# Side-chain changes in a minibinder against a putative ovule protein from lamiids

Target, a putative ovule protein from lamiids (possibly a single domain of it): MSLDKERGLLYSGSWDKTLKVWRLSDSKCLESINAHQDAINSVVVGFDGLVFTGSADGTVKAWRRELVGNSAKHVLVETLLKQDNAVTSLAVNAAAATVYAGSSDGLVNFWERQKHFLEYGGALRGHKLAVLCVALLVIWY

Starting binder, 63 residues: MYVYVLAEAGDGYIEVYESDDDGRRWRLILTTKDPDELRRLLRRIIRRHRRRRRRRRRRRRRR

Folding the sequences together gives this model.
Amino acid sequence: MSLDKERGLLYSGSWDKTLKVWRLSDSKCLESINAHQDAINSVVVGFDGLVFTGSADGTVKAWRRELVGNSAKHVLVETLLKQDNAVTSLAVNAAAATVYAGSSDGLVNFWERQKHFLEYGGALRGHKLAVLCVALLVIWY
Amino acid sequence: MYVYVLAEAGDGYIEVYESDDDGRRWRLILTTKDPDELRRLLRRIIRRHRRRRRRRRRRRRRR
């Protein structure tokens, strides 16, 4: 699960492939999105209004909440795929507009937000086995 | 900006990568299964950056 305090929203991803959006004030489920073709392993609130989902289907998807008519809905903005390996964990550095994804092939891939897209920035390579968890520590002055 | 990525794999090893240039260049600074070694590294990192932040604030504030 991931919390967006500013918007008052909670995000949950499920092994049943759905992304659910909840309103914090009353716990109402506002949306249930068939987001991926396999289990959602990680959901993180990101930057630039984006939320990221990582799935066993090998993709990271970026979603944005937009006004569609009189209601707000999350729409798919971009699908990030580097290799066809399960995405196991996500972490975000909002200050650098960068998302990191742990992969079942042992890599940590990362993408950096450009003006209108997310650009593949590279991979951290050291593990031979699946990366299970990724965490960040960010320090600036 | 300093960024640290901690990545744990299925064999229990944790790798710690450091960037001092906002994620442009990376170096591996630790590979360990020992939680005490990881904790010691993290304490050193936090302590080092607290000292740097204090020194930078004193210089910027003008006494």

The modelled site lay in the C-terminal part of the target sequence, so residues numbered above 90 in this text belong to the target and all lower numbers to the binder. The binder's first strand and the turn after it ran antiparallel to the target segment from Ala130 to Ile139, joined to it by backbone hydrogen bonds. Around this pairing, the target presented a hydrophobic patch (Tyr100, Phe110, Leu124 and Leu136), a loop from Arg125 to Val131, and a terminal region ending in Trp140 and Tyr141.

All structures and outcomes described here were computed, and no affinity was measured. Each trial was made from, and compared with, the best design up to that point, called the current lead.

## The first strand, its turn and the helix

Trial 1 introduced E8D, and computed binding fell sharply. Binder Glu8 had formed backbone hydrogen bonds with target Leu132 and Cys133, whereas the Asp8 variant could not be placed on the target with confidence. Aspartate keeps the negative charge but is poorly suited to β-strands, so the change may have destabilized the conformation needed for pairing.

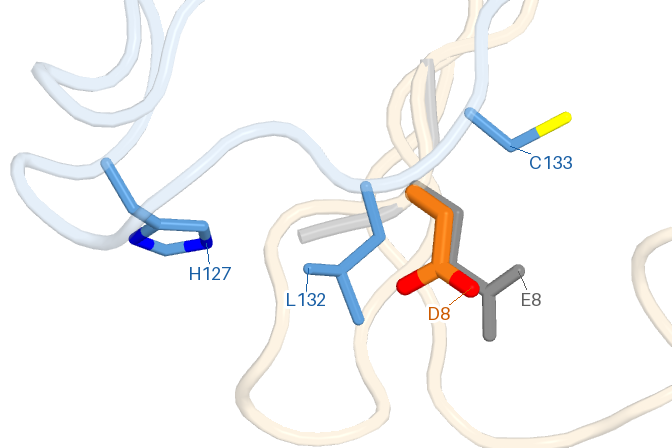
E8D is shown near target His127, Leu132 and Cys133, with the old side chain in gray, the new one in orange and target residues in blue. Here and below, any dashes link polar atoms that lie close in one sampled model; the discussion ignores those that don't recur across predictions.

In trial 2, D11T was predicted to be harmful. Threonine in this binder loop still lay against target Leu129, as aspartate had, but binder Ala7, Ala9 and Glu15 all lost their contacts with target His127. New packing of Ala9 with Leu129 and Tyr17 with Arg125 apparently did not compensate. Aspartate is common in tight turns, and its β-branched replacement may have shifted the neighbouring strands relative to the target loop.

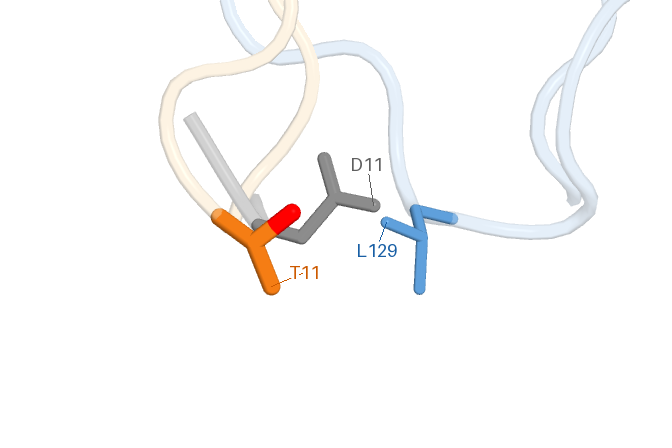
D11T is shown beside target Leu129.

R56W, in trial 3, left computed binding essentially unchanged. Both arginine and tryptophan at this position in the binder helix rested against target Tyr141, suggesting that either side chain offered enough surface for the contact. The starting design remained the current lead.

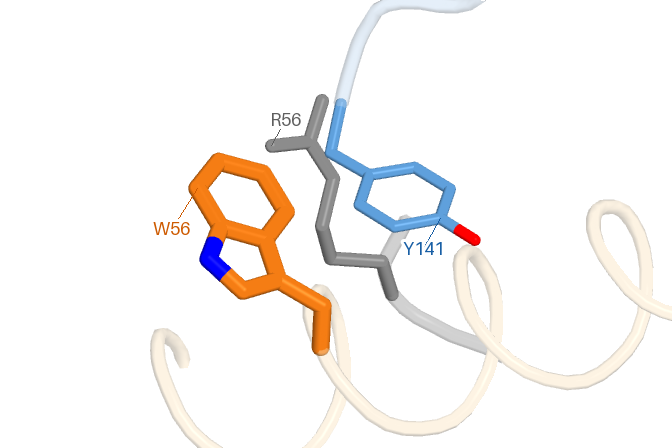
R56W is shown with target Tyr141.

## The hydrophobic patch and the binder's N terminus

Trial 4 tested V5T, which was predicted to be severely harmful. Binder Val5 had projected from the first strand onto target Tyr100, Leu124 and Leu136, and no reliable binding geometry emerged with threonine. The two side chains have nearly the same shape, but threonine carries a hydroxyl in place of a methyl group. The likely cost was burying that polar group among hydrophobic neighbours.

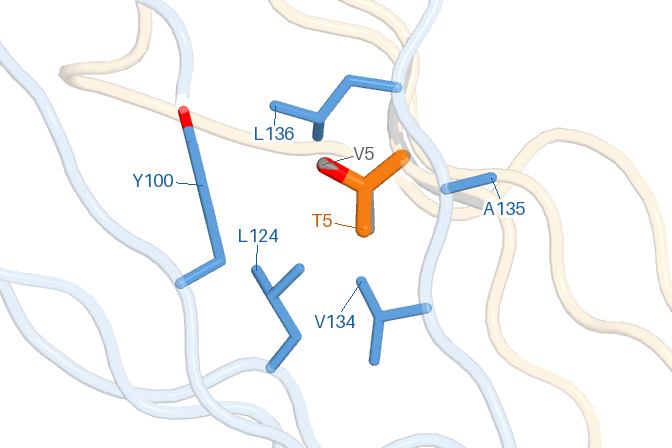
V5T is shown among target Tyr100, Leu124, Val134, Ala135 and Leu136.

With W26L in trial 5, computed binding went down. Trp26, in a binder loop, had covered target Tyr100, Phe110 and Leu124, and leucine no longer reached Phe110. The variant gained a salt bridge between binder Arg24 and target Glu112, along with packing between Tyr4 and Ile139, but these appeared insufficient to make up for the loss of a broad aromatic surface.

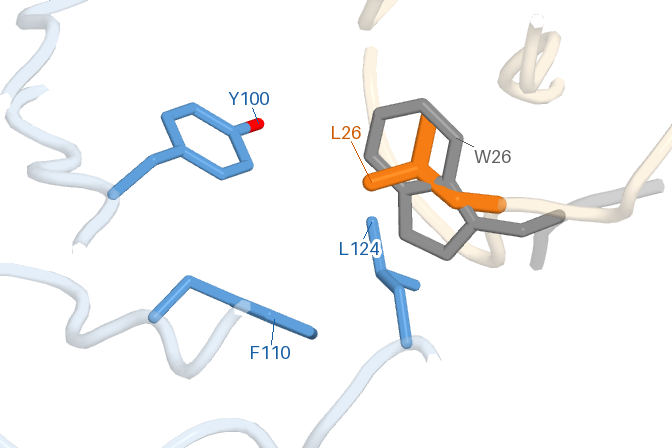
W26L is shown against target Tyr100, Phe110 and Leu124.

Y17T lowered computed binding in trial 6. From the binder's second strand, Tyr17 had leaned on target Leu124 and formed a hydrogen bond to the backbone of Gly126. Thr17 made no persistent contact with the target. Although threonine also has a hydroxyl, it was probably too short to span the same distance.

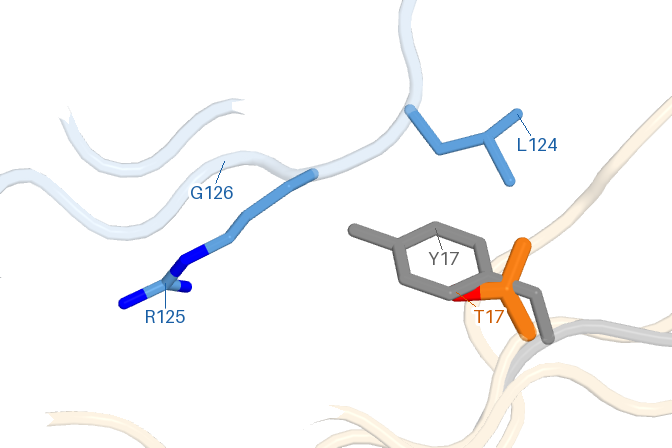
Y17T is shown near target Leu124, Arg125 and Gly126.

In trial 7, M1V caused a large drop in computed binding. The binder's N-terminal methionine had nestled among target Ala95, Ala96, Val138 and Trp140, while the placement of the valine variant was uncertain. Since both residues are hydrophobic, the reach and flexibility of methionine may have been what mattered. None of these changes was carried forward.

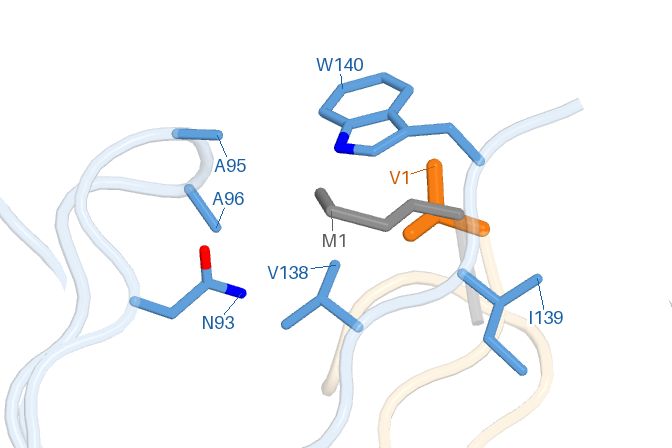
M1V is shown with target Asn93, Ala95, Ala96, Val138, Ile139 and Trp140.

## The His127 loop and the adjoining binder strands

Trial 8 introduced G10S, and computed binding went up. Ser10, in the binder's turn, preserved the backbone hydrogen bond that glycine had made with target Ala130 and added packing against Leu132. A hydrogen bond from the backbone of binder Ala7 to target His127 was lost. The small side chain may have helped by filling space or by making the turn less flexible, and the variant became the current lead.

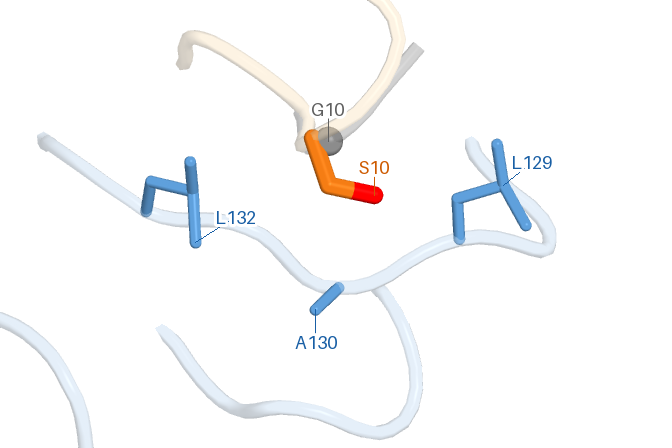
G10S is shown beside target Leu129, Ala130 and Leu132.

A9Y was predicted to be helpful in trial 9. At the end of the binder's first strand, Ala9 had touched only target His127, whereas tyrosine also reached Gly106 and Val131. Binder Glu15 gave up its hydrogen bond and packing with His127. The ring plausibly occupied a space that the methyl group had left open, outweighing that loss. A9Y joined G10S in the current lead.

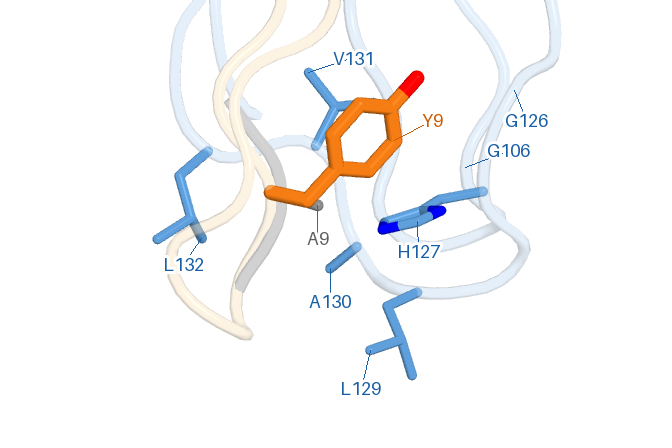
A9Y is shown with target Gly106, His127, Val131 and neighbouring residues.

Trial 10 combined V5K/S10Q/D11S, and computed binding dropped steeply. In the current lead, Val5 sat on the target's hydrophobic patch, Ser10 contacted Ala130 and Leu132, and Asp11 engaged His127 and Leu129. The variant gave no dependable complex for comparison. A charged lysine in the patch was a likely cause, consistent with V5T, but its effect could not be separated from those of the changes in the turn.

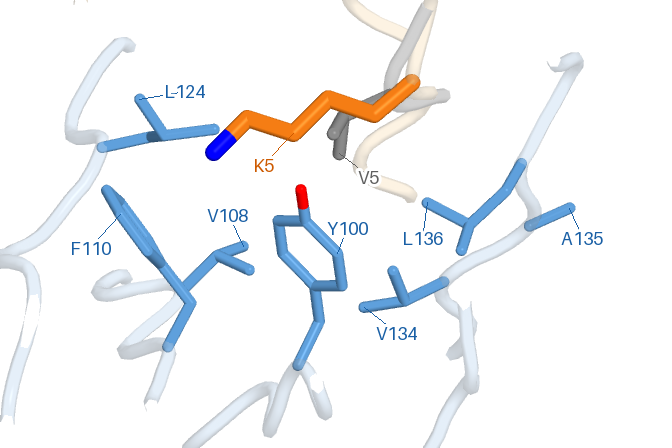
V5K is shown with the variant superimposed on the earlier design's pose, near target Tyr100, Val108, Phe110, Leu124 and Leu136.

In trial 11, L6I/E15L/Y17G was predicted to be harmful. Binder Ile6 maintained the backbone pairing with target Ala135, and Leu15 contacted His127 as well as Gly126. Gly17, however, lost the hydrogen bond to Gly126 and only grazed Leu124, which also lost contact with binder Trp26. Tyr9 gained contacts with Gly106, Leu129 and Ala130. Removal of the Tyr17 side chain would fit the earlier Y17T result, although this trial did not isolate it. The current lead stayed at A9Y/G10S.

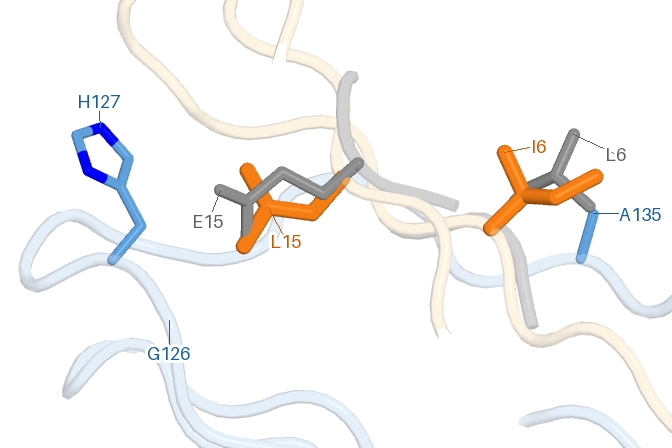
L6I and E15L are shown with target Gly126, His127 and Ala135.

## The Phe110 surface and the target's C terminus

W26F raised computed binding in trial 12. Like tryptophan, binder Phe26 contacted target Tyr100, Phe110 and Leu124, so the contacts alone did not explain the gain. Taken with W26L, the result suggested that this surface favored an aromatic ring able to reach Phe110, with the smaller ring perhaps fitting more comfortably. The change was kept, making the current lead A9Y/G10S/W26F.

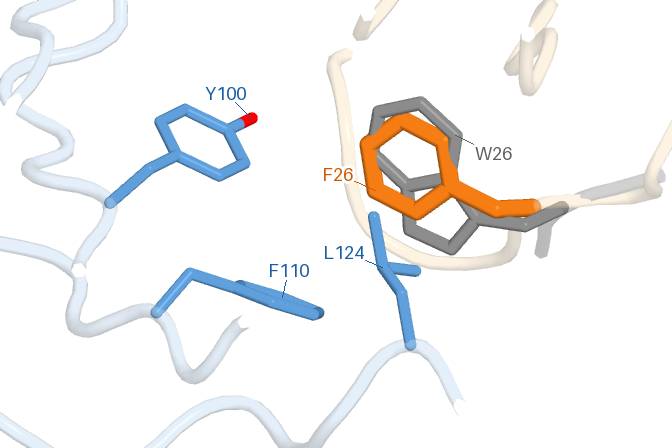
W26F is shown against target Tyr100, Phe110 and Leu124.

Trial 13 tested R52E, which was predicted to be harmless but brought no gain. Glutamate in the binder helix lay against target Tyr141, as arginine had. Tolerance of a charge reversal suggested that this contact depended little on electrostatics. The change was not retained.

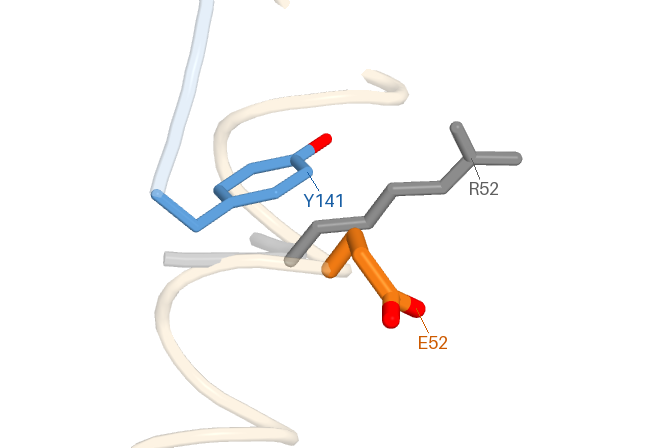
R52E is shown beside target Tyr141.

With M1R/V5D/R52E in trial 14, computed binding fell far below that of the current lead. The variant had no trustworthy placement, so the fate of its contacts could not be read. Because R52E alone had been neutral, suspicion fell on the other changes, which put charges where binder Met1 and Val5 had met largely nonpolar target surfaces. Either or both could have been responsible.

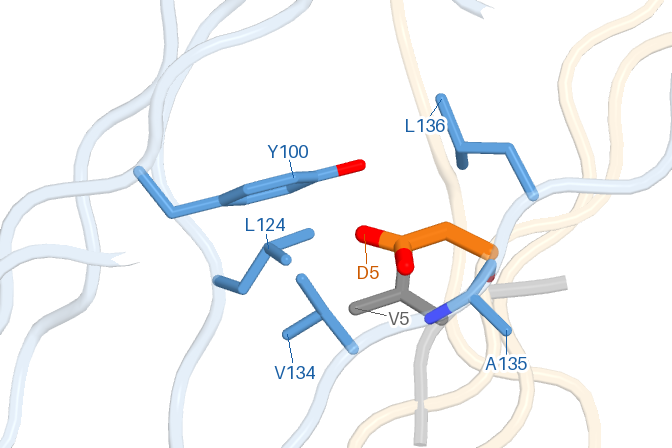
V5D is shown among target Tyr100, Leu124, Val134, Ala135 and Leu136.

In trial 15, R24H reduced computed binding. Arg24, in a binder loop, had only brushed target Phe110, while histidine packed against Glu112 and formed a hydrogen bond with it. These contacts did not account for the decline, a reminder that an added hydrogen bond need not improve a design.

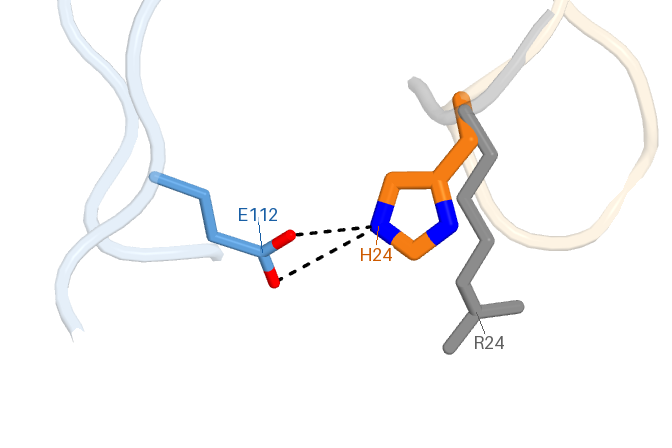
R24H is shown with target Glu112.

R56M made no appreciable difference to computed binding in trial 16. Methionine took over the contact of binder Arg56 with target Tyr141, much as tryptophan had earlier. The position thus seemed indifferent to the chemistry of the large side chains tried, and the current lead kept its arginine.

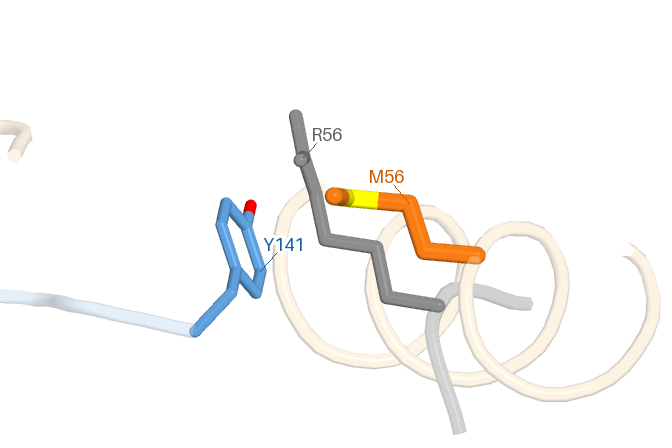
R56M is shown next to target Tyr141.

## Side chains along the shared sheet

Trial 17 combined Y2W/E8F/E15V, and computed binding rose. Binder Trp2 kept the backbone hydrogen bond with target Ile139. Phe8 preserved the pairing with Leu132 and Cys133 and added packing against Cys133, while Val15 stayed on Gly126 without the hydrogen bond that glutamate had made to the His127 backbone. Elsewhere, Tyr9 gained contact with Leu129 and Ala130, Asp11 packed against His127, and Arg52 left Tyr141.

Phenylalanine and valine both suit β-strands, so steadier strands and added nonpolar packing offered a plausible explanation, in keeping with the opposite result for E8D. No single change could be credited, and all three were carried forward.

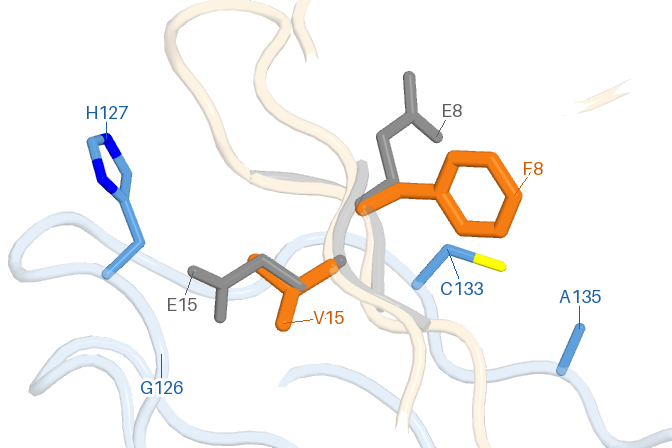
E8F and E15V are shown with target Gly126, His127, Cys133 and Ala135.

## The interface as a whole

The best design overall carried Y2W/E8F/A9Y/G10S/E15V/W26F. Its computed binding was far above that of the starting design, and its interface was predicted with confidence.

Final binder: MWVYVLAFYSDGYIVVYESDDDGRRFRLILTTKDPDELRRLLRRIIRRHRRRRRRRRRRRRRR

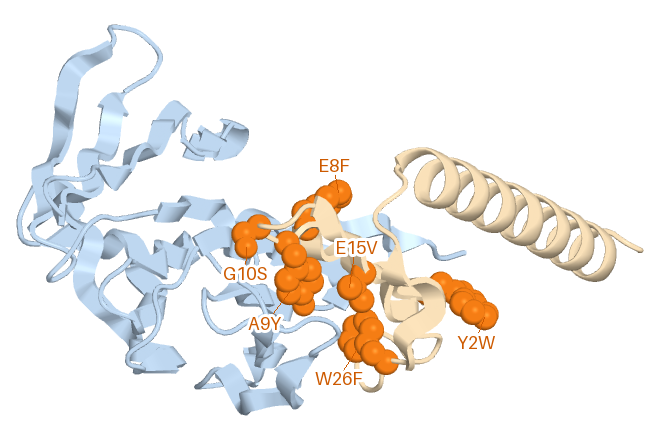
The final complex is shown with the target in pale blue, the binder in pale orange and the side chains that differ from the start as orange spheres.

The predictions favored a binder that extended the target's sheet through the backbones of positions 2, 4, 6, 8 and 10. Nonpolar side chains appeared to anchor this pairing: a long, flexible Met1 beside target Val138 and Trp140, and Val5 on Tyr100, Leu124 and Leu136. Aromatic residues were preferred around it, with Phe26 on the hydrophobic patch, Tyr17 spanning Leu124 to Gly126, and Tyr9 between Gly106 and the His127 loop. In the turn, the predictions favored a small serine at position 10 and aspartate at 11. Trp2, Phe8 and Val15 were supported only as a group.

The predictions argued most strongly against polar or charged residues at position 5, aspartate at position 8, and the replacements tried for Met1. They also disfavored short side chains at position 17, leucine at 26, threonine at 11 and histidine at 24. Helix positions 52 and 56, near target Tyr141, tolerated each single change tried but offered no predicted gain.